# Side-chain changes in a nanobody designed against Immunity protein 8

Target, Immunity protein 8 from Clostridiaceae (possibly one domain of it): MCIRIVSLSIKPKEVLELLMRDVDGDLIHHEYHEIEDDIGFGYVVIEKFYTMPKHEKMIVVNTENLDHITNATIIVTPDYEEWVYHFDLESYDVCMDEIMEILDEYILEEREE

Starting nanobody, numbered sequentially along the chain: QVQLVESGGGLVQAGGSLRLSCAASGSVTSIFNWGWYRQAPGKQRELVAAILGSGRTGYADSVKGRFTISRDNAKNTVYLQMNSLKPGDTAVYYCNLNILIPRGAAAYWGQGTQVTVSS

Predicted starting complex, target first:
């Protein structure tokens, strides 16, 4: 599992729209919940299939501006069965890099957990 | 399946305090978000507090400074500490949980607990 946290110059709803439009994978689920006008949180779940070796990864992006700063938590998780038998940090980095490239022009800073 | 059980509601005088709890049944992993929503008669359900998987919290302006959301990951439980309660806080309060499951995500809602604040 690979996790990165970034702050962004665009609103959470816009973050979700970009990811749903541009990430190469199957959209499994998405939600957005608003607390105040333009203040809220949401997430998107995308599944990517790989053929060499055959496996699946889930991309989960949780984004919010609950403190008026847009943040995104980007999670790339393995299929549980592959996690038990094989841990491949390089394939997580490649998947994560795709997400980071889509968001790149909007990233203000990256945070530690 | 995950089931949510809310508790801690009731009748309280203005200025008083209540603590709501919401416990998820079973072994719950990969929690994304908890939320507390409320719905007063004749109004739309509104999000009042959220705690994210990162631990970050957010509050509606109407409750900021008076309500505190917290969680106990070992018990799969979220709390809402409500202080300085006002008659306008009278509503049914619902907890919401979003989790990651194999090949997907799932959202769960409690049945709601009534909070009544008398003047």
């Amino acid at each position: 599992m690979c996790i990165r946290i970034v702050s962004l110059s665009i609103k959470p709803k816009e973050v979700l729209e970009l990811l749903m439009r541009d990430v190469d994978g199957d959209l499994i689920h998405h939600e957005y919940h608003e607390i105040e006008d333009d203040i809220g949180f949401g997430y998107v779940v995308i599944e990517k299939f790989y053929t060499m070796p055959k496996h699946e990864k889930m991309i989960v992006v949780n984004t919010e501006n609950l403190d008026h700063i847009t943040n995104a938590t980007i999670i790339v998780t393995p299929d549980y069965e592959e996690w038990v038998y094989h841990f491949d940090l390089e394939s997580y980095d490649v998947c994560m890099d795709e997400i980071m490239e889509i968001l790149d022009e909007y990233i203000l800073e990256e945070r530690e957990e | 399946q995950v089931q949510l059980v809310e508790s801690g509601g009731g009748l309280v005088q203005a200025g008083g305090s209540l603590r709501l709890s919401c416990a998820a049944s079973g072994s719950v992993t990969s929690i994304f978000n908890w939320g507390w929503y409320r719905q007063a008669p004749g109004k739309q359900r509104e999000l009042v507090a959220a705690i994210l998987g990162s631990g970050r919290t957010g509050y509606a302006d109407s409750v900021k400074g008076r309500f505190t959301i917290s969680r106990d990951n070992a018990k799969n439980t979220v709390y809402l500490q409500m202080n300085s309660l006002k008659p306008g806080d009278t509503a049914v309060y619902y907890c919401n949980l979003n989790i990651l499951i194999p090949r997907g995500a799932a959202a769960y809602w409690g049945q709601g607990t009534q909070v009544t604040v008398s003047s």

The site is a face of target β-strands, where F41, Y43, M58 and V60 form a largely nonpolar surface amid polar residues such as E31, H33, N62 and E64. L66 and D67 lie in an adjoining loop. The nanobody meets this face with its CDR loops and part of its framework. All structures, and all effects on binding, are computed rather than measured.

## Round 1: L52N

Binder L52, in CDR2, rests against target F41, E64 and L66. Note on L52N: predicted binding goes down. The variant has no reliable placement on the target, plausibly because a polar amide suits the nonpolar F41 and L66 poorly.

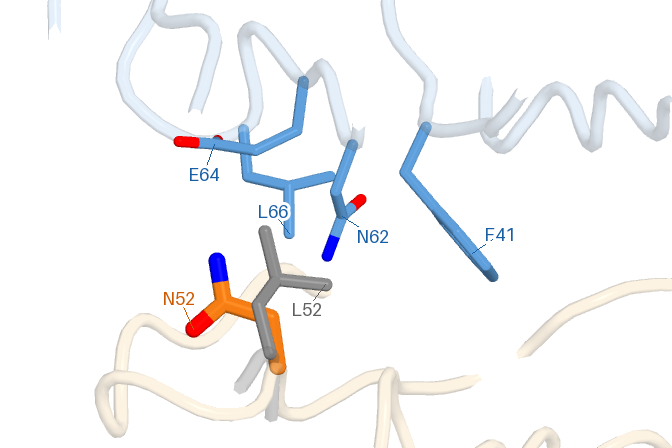
L52N near target F41, E64 and L66, with the old side chain gray, the new one orange and target residues blue. These views use one predicted model apiece and draw its polar contacts as dashes; the discussion ignores those that don't recur across predictions.

## Round 2: L52V

The same leucine, against target F41, E64 and L66, becomes valine. L52V is a predicted winner by a large margin and becomes the current lead. Valine retains target E64 and L66, while binder R56 settles against target D67. A shorter side chain that is still hydrophobic may let CDR2 seat better.

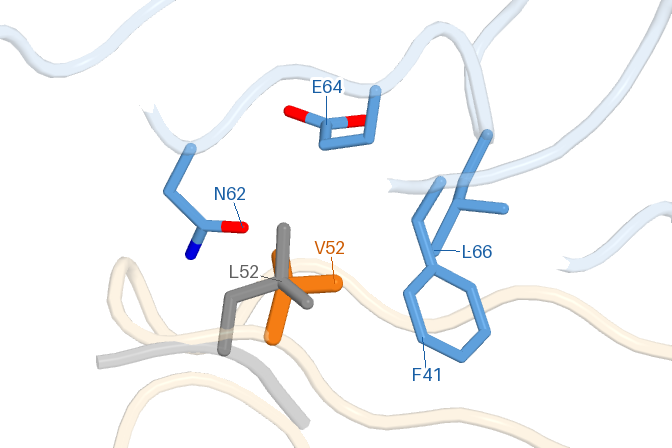
L52V with target F41, N62, E64 and L66.

## Round 3: N98D

Binder N98, in CDR3, lies against target Y43. N98D is a non-event for predicted binding and is not kept. Aspartate preserves that contact but brings negative charge near target E31, apparently at little net cost.

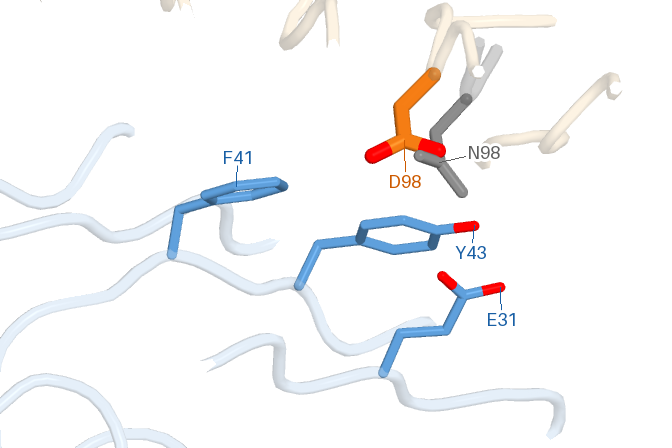
N98D with target E31, F41 and Y43.

## Round 4: A50R

Binder A50, in CDR2, sets its methyl group against target F41. Note on A50R: predicted binding falls sharply, and the change is dropped. No dependable pose emerges. A long, charged side chain probably cannot fit where alanine meets the aromatic ring.

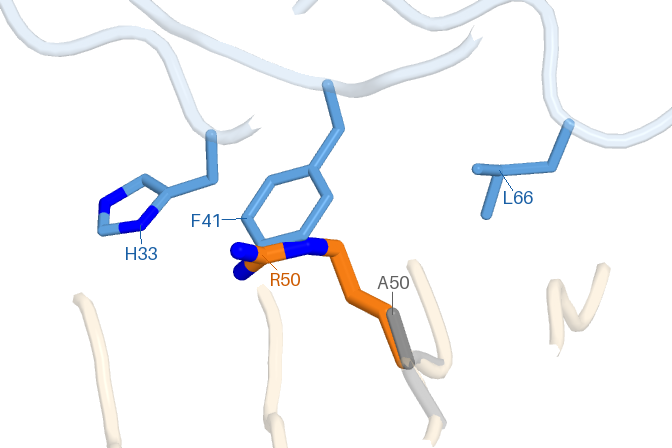
A50R, with the variant laid onto the earlier pose, near target H33, F41 and L66.

## Round 5: N33P and V52I

Binder N33, in CDR1, touches target F41 and hydrogen-bonds to N62, while binder V52 contacts target E64 and L66. The pair is a heavy loser for predicted binding and is discarded. The complex cannot be modelled with confidence. Proline lacks the side-chain amide and constrains the backbone, and isoleucine adds back bulk, so either could be responsible.

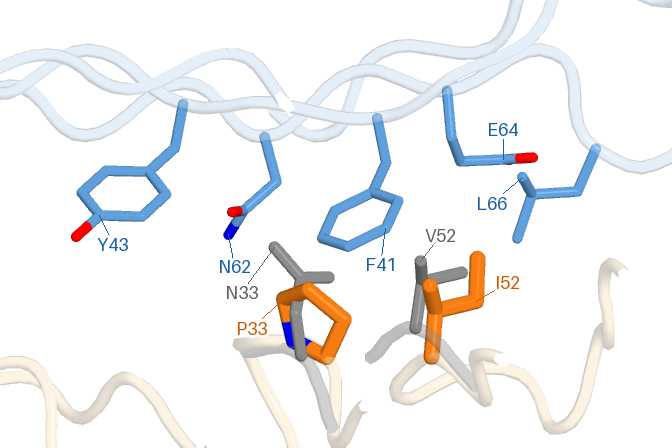
N33P and V52I with target F41, Y43, N62, E64 and L66.

## Round 6: R56H

Binder R56, in CDR2, forms a salt bridge with target E64 and touches D67, but sits near the positive target R111. R56H is a non-event for modelled binding, so arginine stays. Histidine hydrogen-bonds to target D67, and binder N33 loses its bond to target N62. Relief from charge repulsion may offset the lost salt bridge.

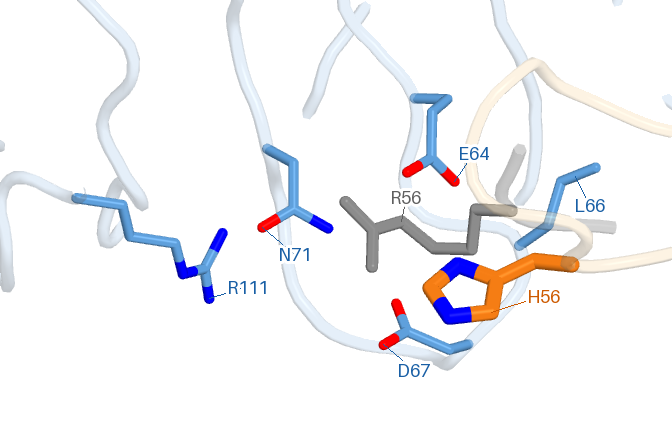
R56H with target E64, D67 and R111.

## Round 7: F32L and N98D

Binder F32, in CDR1, covers target Y43, V60 and N62, and binder N98 adjoins target Y43. Note on this pair: predicted binding goes up, and both changes enter the current lead. Leucine retains only target N62, while aspartate stays against Y43. Since N98D alone was neutral, the gain likely comes from F32L or from the combination. Removing the ring may ease crowding.

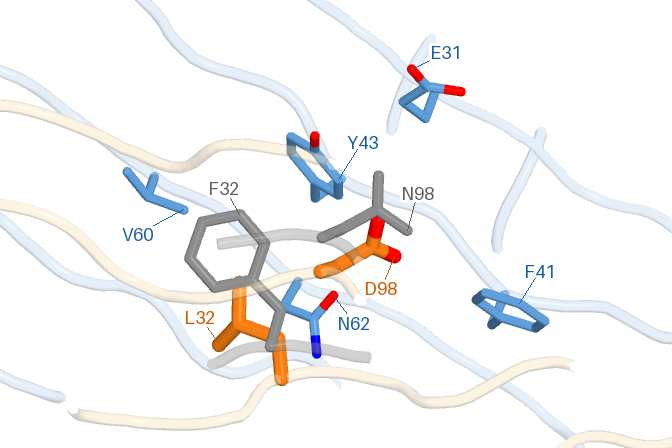
F32L and N98D with target E31, Y43, V60 and N62.

## Round 8: L32G and A107G

Binder L32 contacts target N62, and binder A107, in CDR3, grazes target E31 and Y43. The pair is neutral for predicted binding and is not adopted. G32 has no lasting contact, and G107 only brushes Y43. Binder L100 now meets target Y43 and N62, and binder D98 hydrogen-bonds to target H33, which may compensate.

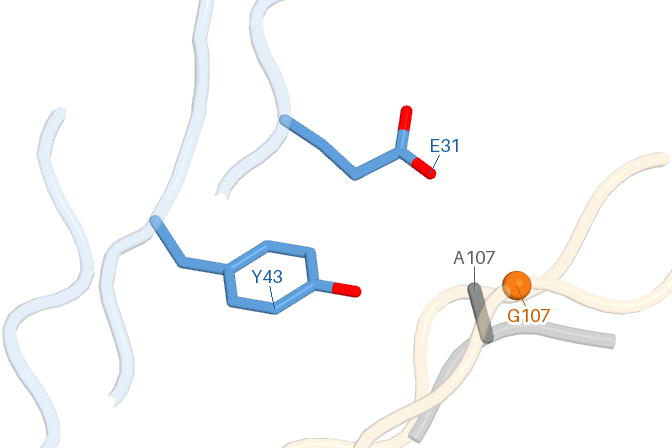
A107G with target E31 and Y43.

## Round 9: G104F

Binder G104, in CDR3, makes only glancing contact with target V45, M58 and V60. G104F is a gain for predicted binding and joins the current lead. The phenylalanine itself has no steady target contact, but binder D98 now touches target E31 and hydrogen-bonds to H33. The benefit may be indirect, since replacing glycine restricts the shapes a loop can take.

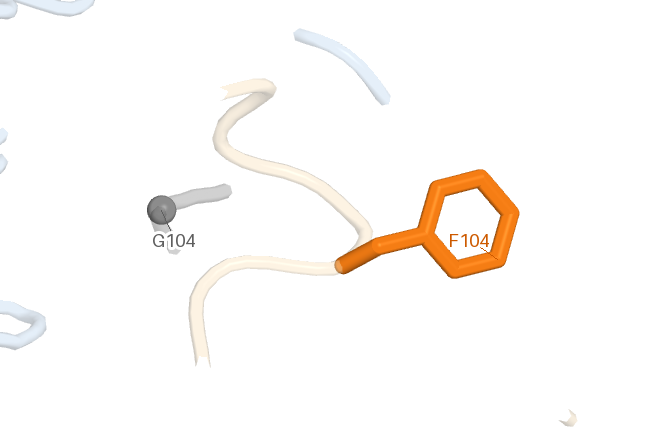
G104F, with the old binder laid onto the new pose and no target residue close enough to draw.

## Round 10: L100Y

Binder L100, in CDR3, sits on target Y43, V60 and N62. Note on L100Y: predicted binding stays put, and leucine is retained. Tyrosine lies over target M58, V60 and I75, while binder L32 moves against target Y43, V60 and N62. Binder D98 loses its bond to target H33. Contacts appear to be redistributed without net benefit.

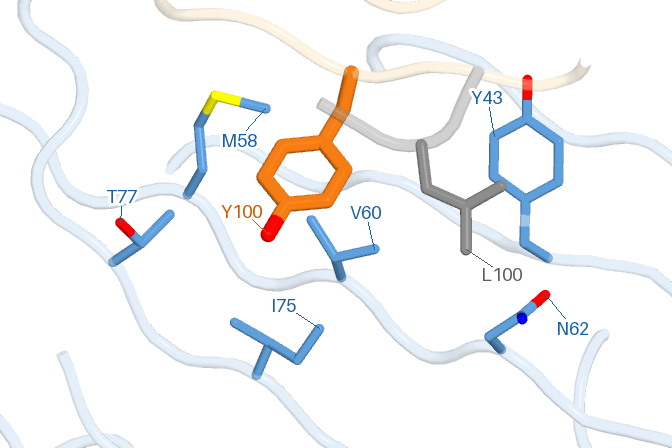
L100Y with target Y43, M58, V60, N62 and I75.

## Round 11: S54E and L100Y

Binder S54, in CDR2, lightly touches target E64, and binder L100 again starts on target Y43, V60 and N62. The pair is neutral for expected binding and is set aside. Tyrosine returns to target M58, V60 and I75, while glutamate finds no stable partner and seems to add nothing.

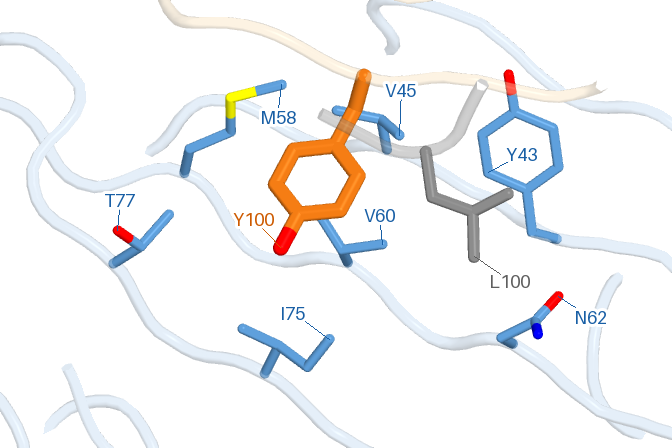
L100Y with target Y43, M58, V60, N62 and I75.

## Round 12: S30G and S54E

Binder S30, in CDR1, has no persistent target contact, and binder S54 skims target E64. Together the changes are a non-event for predicted binding, and neither is kept. G30 remains unengaged. Binder E54 forms a salt bridge with target R111, and binder R103 pairs with target E56 and D79, but binder A106 loses its backbone bond to target Y43. These effects may cancel.

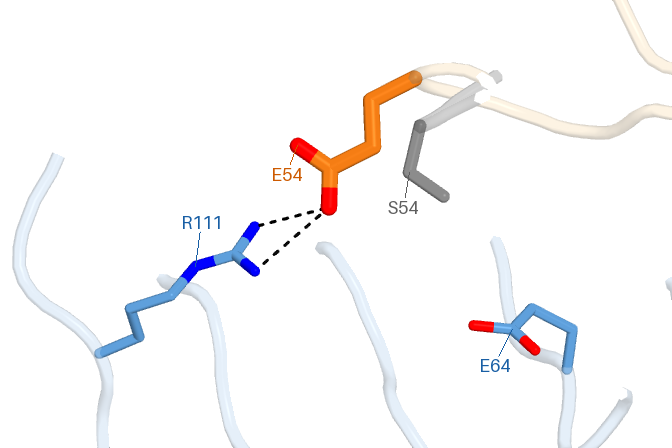
S54E with target E64 and R111.

## Round 13: S54E

Binder S54, at the fringe of target E64, now changes alone. Note on S54E: predicted binding goes down, so serine stays. Glutamate leans on target I5 without bridging to R111, and binder D98 loses its contact with target E31 and its bond to H33. An acid near target E64 may be unfavorable, although rounds 11 and 12 tolerate it.

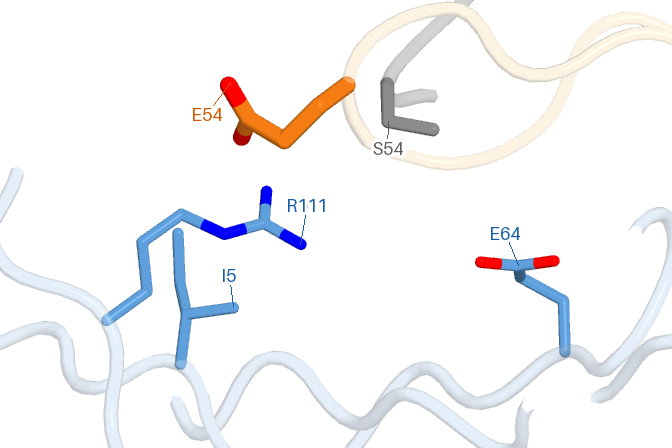
S54E with target I5, E64 and R111.

## Round 14: T29S and S54E

Binder T29, in CDR1, has no regular target partner, and binder S54 grazes target E64. The pair is a loser for predicted binding and is dropped. S29 stays unengaged, E54 only brushes target I5 and R111, and binder D98 lets go of target E31 and H33. The resemblance to round 13 suggests that S54E accounts for the decline.

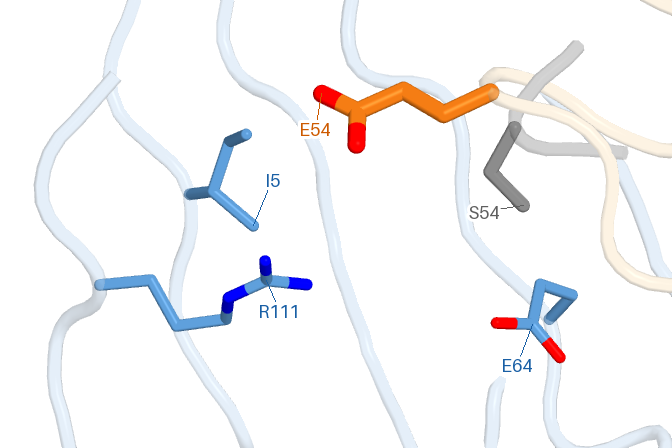
S54E with target I5, E64 and R111.

## Round 15: D98R

Binder D98 touches target E31, H33 and Y43 and hydrogen-bonds to H33, despite sharing the charge of E31. D98R is a large loss for predicted binding and is rejected. Arginine does form a salt bridge with target E31, but leaves Y43. The hydrogen bonds from binder N33 to target N62 and from binder Y37 to target H33 also disappear. Because both asparagine and aspartate are accommodated here, size probably matters more than charge.

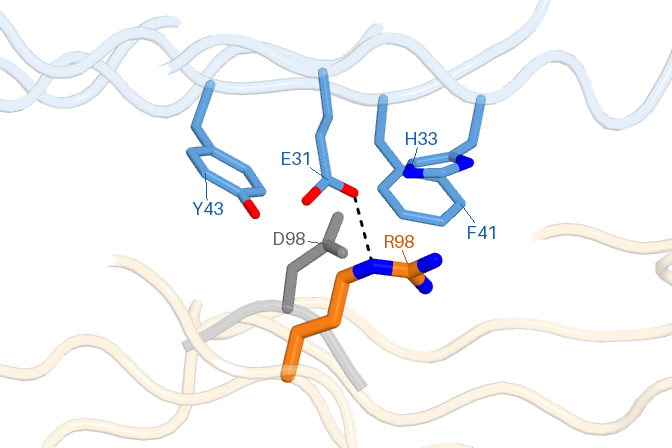
D98R with target E31, H33, F41 and Y43.

## Round 16: S54T and A106G

Binder S54 is marginally in touch with target E64, and the backbone of binder A106, in CDR3, hydrogen-bonds to target Y43. Note on this pair: predicted binding holds level, and the current lead stands. Threonine just reaches target T73. Glycine preserves the hydrogen bond, as expected for an interaction that needs no side chain.

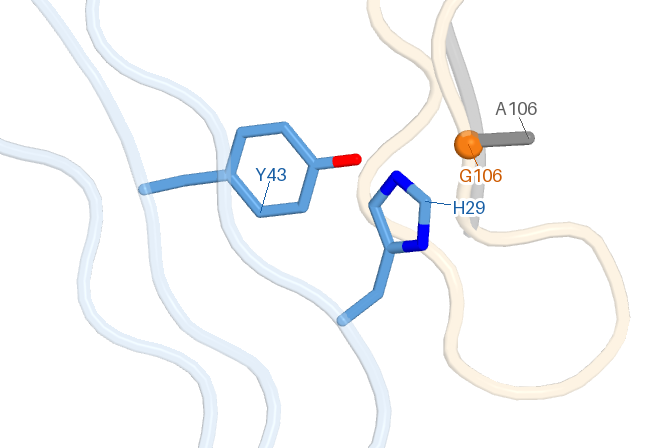
A106G with target H29 and Y43.

## Round 17: T57M

Binder T57, in CDR2, makes faint contact with target L66. T57M is a loser for modelled binding and is not kept. Methionine does no more than graze L66 either, while binder D98 eases away from target H33 and binder P102 from target V60. The local contacts do not explain the decline.

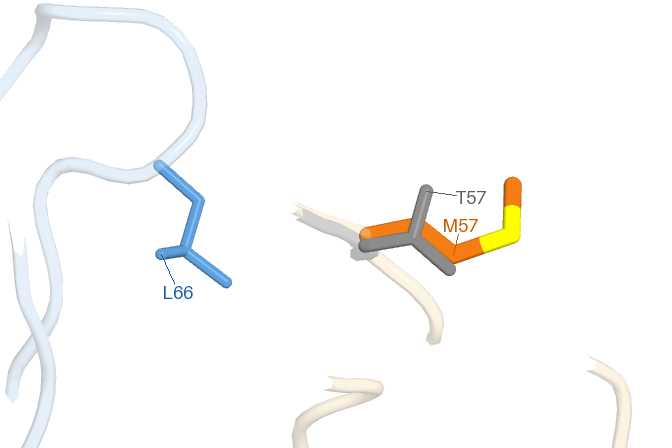
T57M with target L66.

## Round 18: Y59K and A105S

Binder Y59, in CDR2, skirts target I35 and E36, and binder A105, in CDR3, nestles against target H29 and V45. The pair is a large loss for predicted binding and is discarded. Lysine only brushes target I35. Serine leaves H29 and V45 to hydrogen-bond with target Y43, and binder D98 loses its bond to target H33. Either the missing aromatic ring or the displaced CDR3 contact could be the cause.

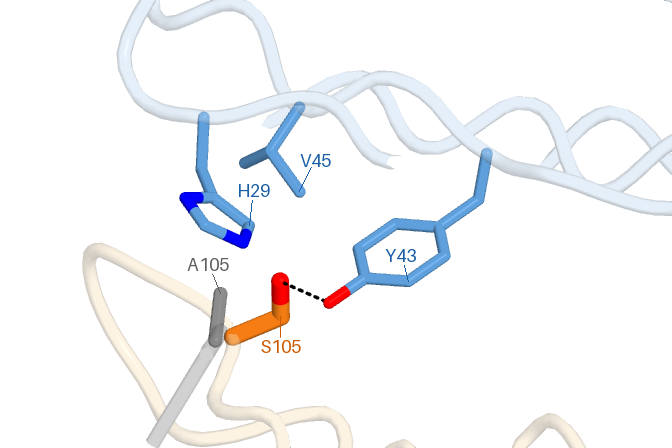
A105S with target H29, Y43 and V45.

## Round 19: I31Y

Binder I31, in CDR1, is in slight contact with target I75. Note on I31Y: predicted binding stays put, and isoleucine remains. Tyrosine lies against target I75 and N62 and hydrogen-bonds to N62. The new bond may merely repay the cost of displacing water.

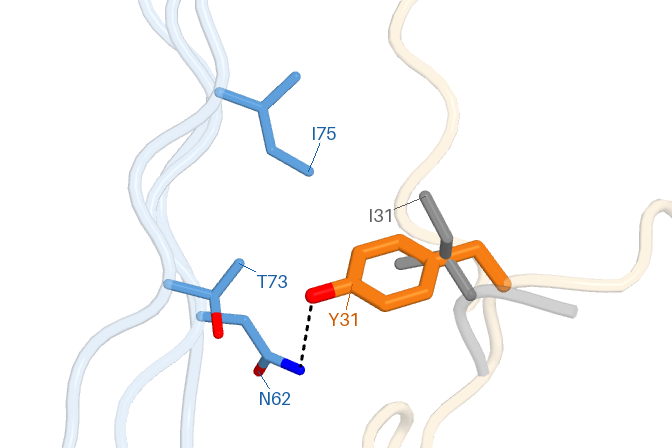
I31Y with target N62, T73 and I75.

## The resulting design

The best design is that of round 9, carrying F32L, L52V, N98D and G104F. Its interface is modelled with confidence, and its predicted binding is far better than that of the starting nanobody.

Final sequence: QVQLVESGGGLVQAGGSLRLSCAASGSVTSILNWGWYRQAPGKQRELVAAIVGSGRTGYADSVKGRFTISRDNAKNTVYLQMNSLKPGDTAVYYCNLDILIPRFAAAYWGQGTQVTVSS

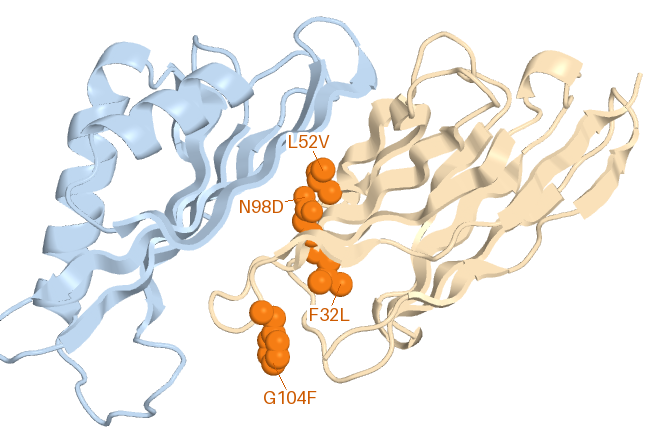
The whole final complex, with the target pale blue, the binder pale orange and side chains that differ from the start as orange spheres.

## What the target wants from a binder

The predictions favor compact side chains around target F41 and L66: alanine at binder position 50 and valine at 52, alongside framework L47. Binder N33 and Y37 supply hydrogen bonds to target N62 and H33. Binder R56 pairs with target E64 and D67, though histidine serves about as well.

CDR3 covers the rest of the face. The predictions favor a short polar residue at binder position 98, and leucine or tyrosine at 100 over target V60. Binder P102 and A105 add nonpolar contact around target V45, and the backbones of binder I99 and A106 bond to target Y43. Leucine at binder position 32, tested with D98, and phenylalanine at 104 are also favored, though neither is a main contact in the final model.

The predictions disfavor arginine at binder positions 50 and 98, asparagine at 52, methionine at 57 and, depending on accompanying changes, glutamate at 54. The pairs N33P with V52I and Y59K with A105S are also disfavored. Overall, they appear to reward close fit more than added salt bridges or hydrogen bonds.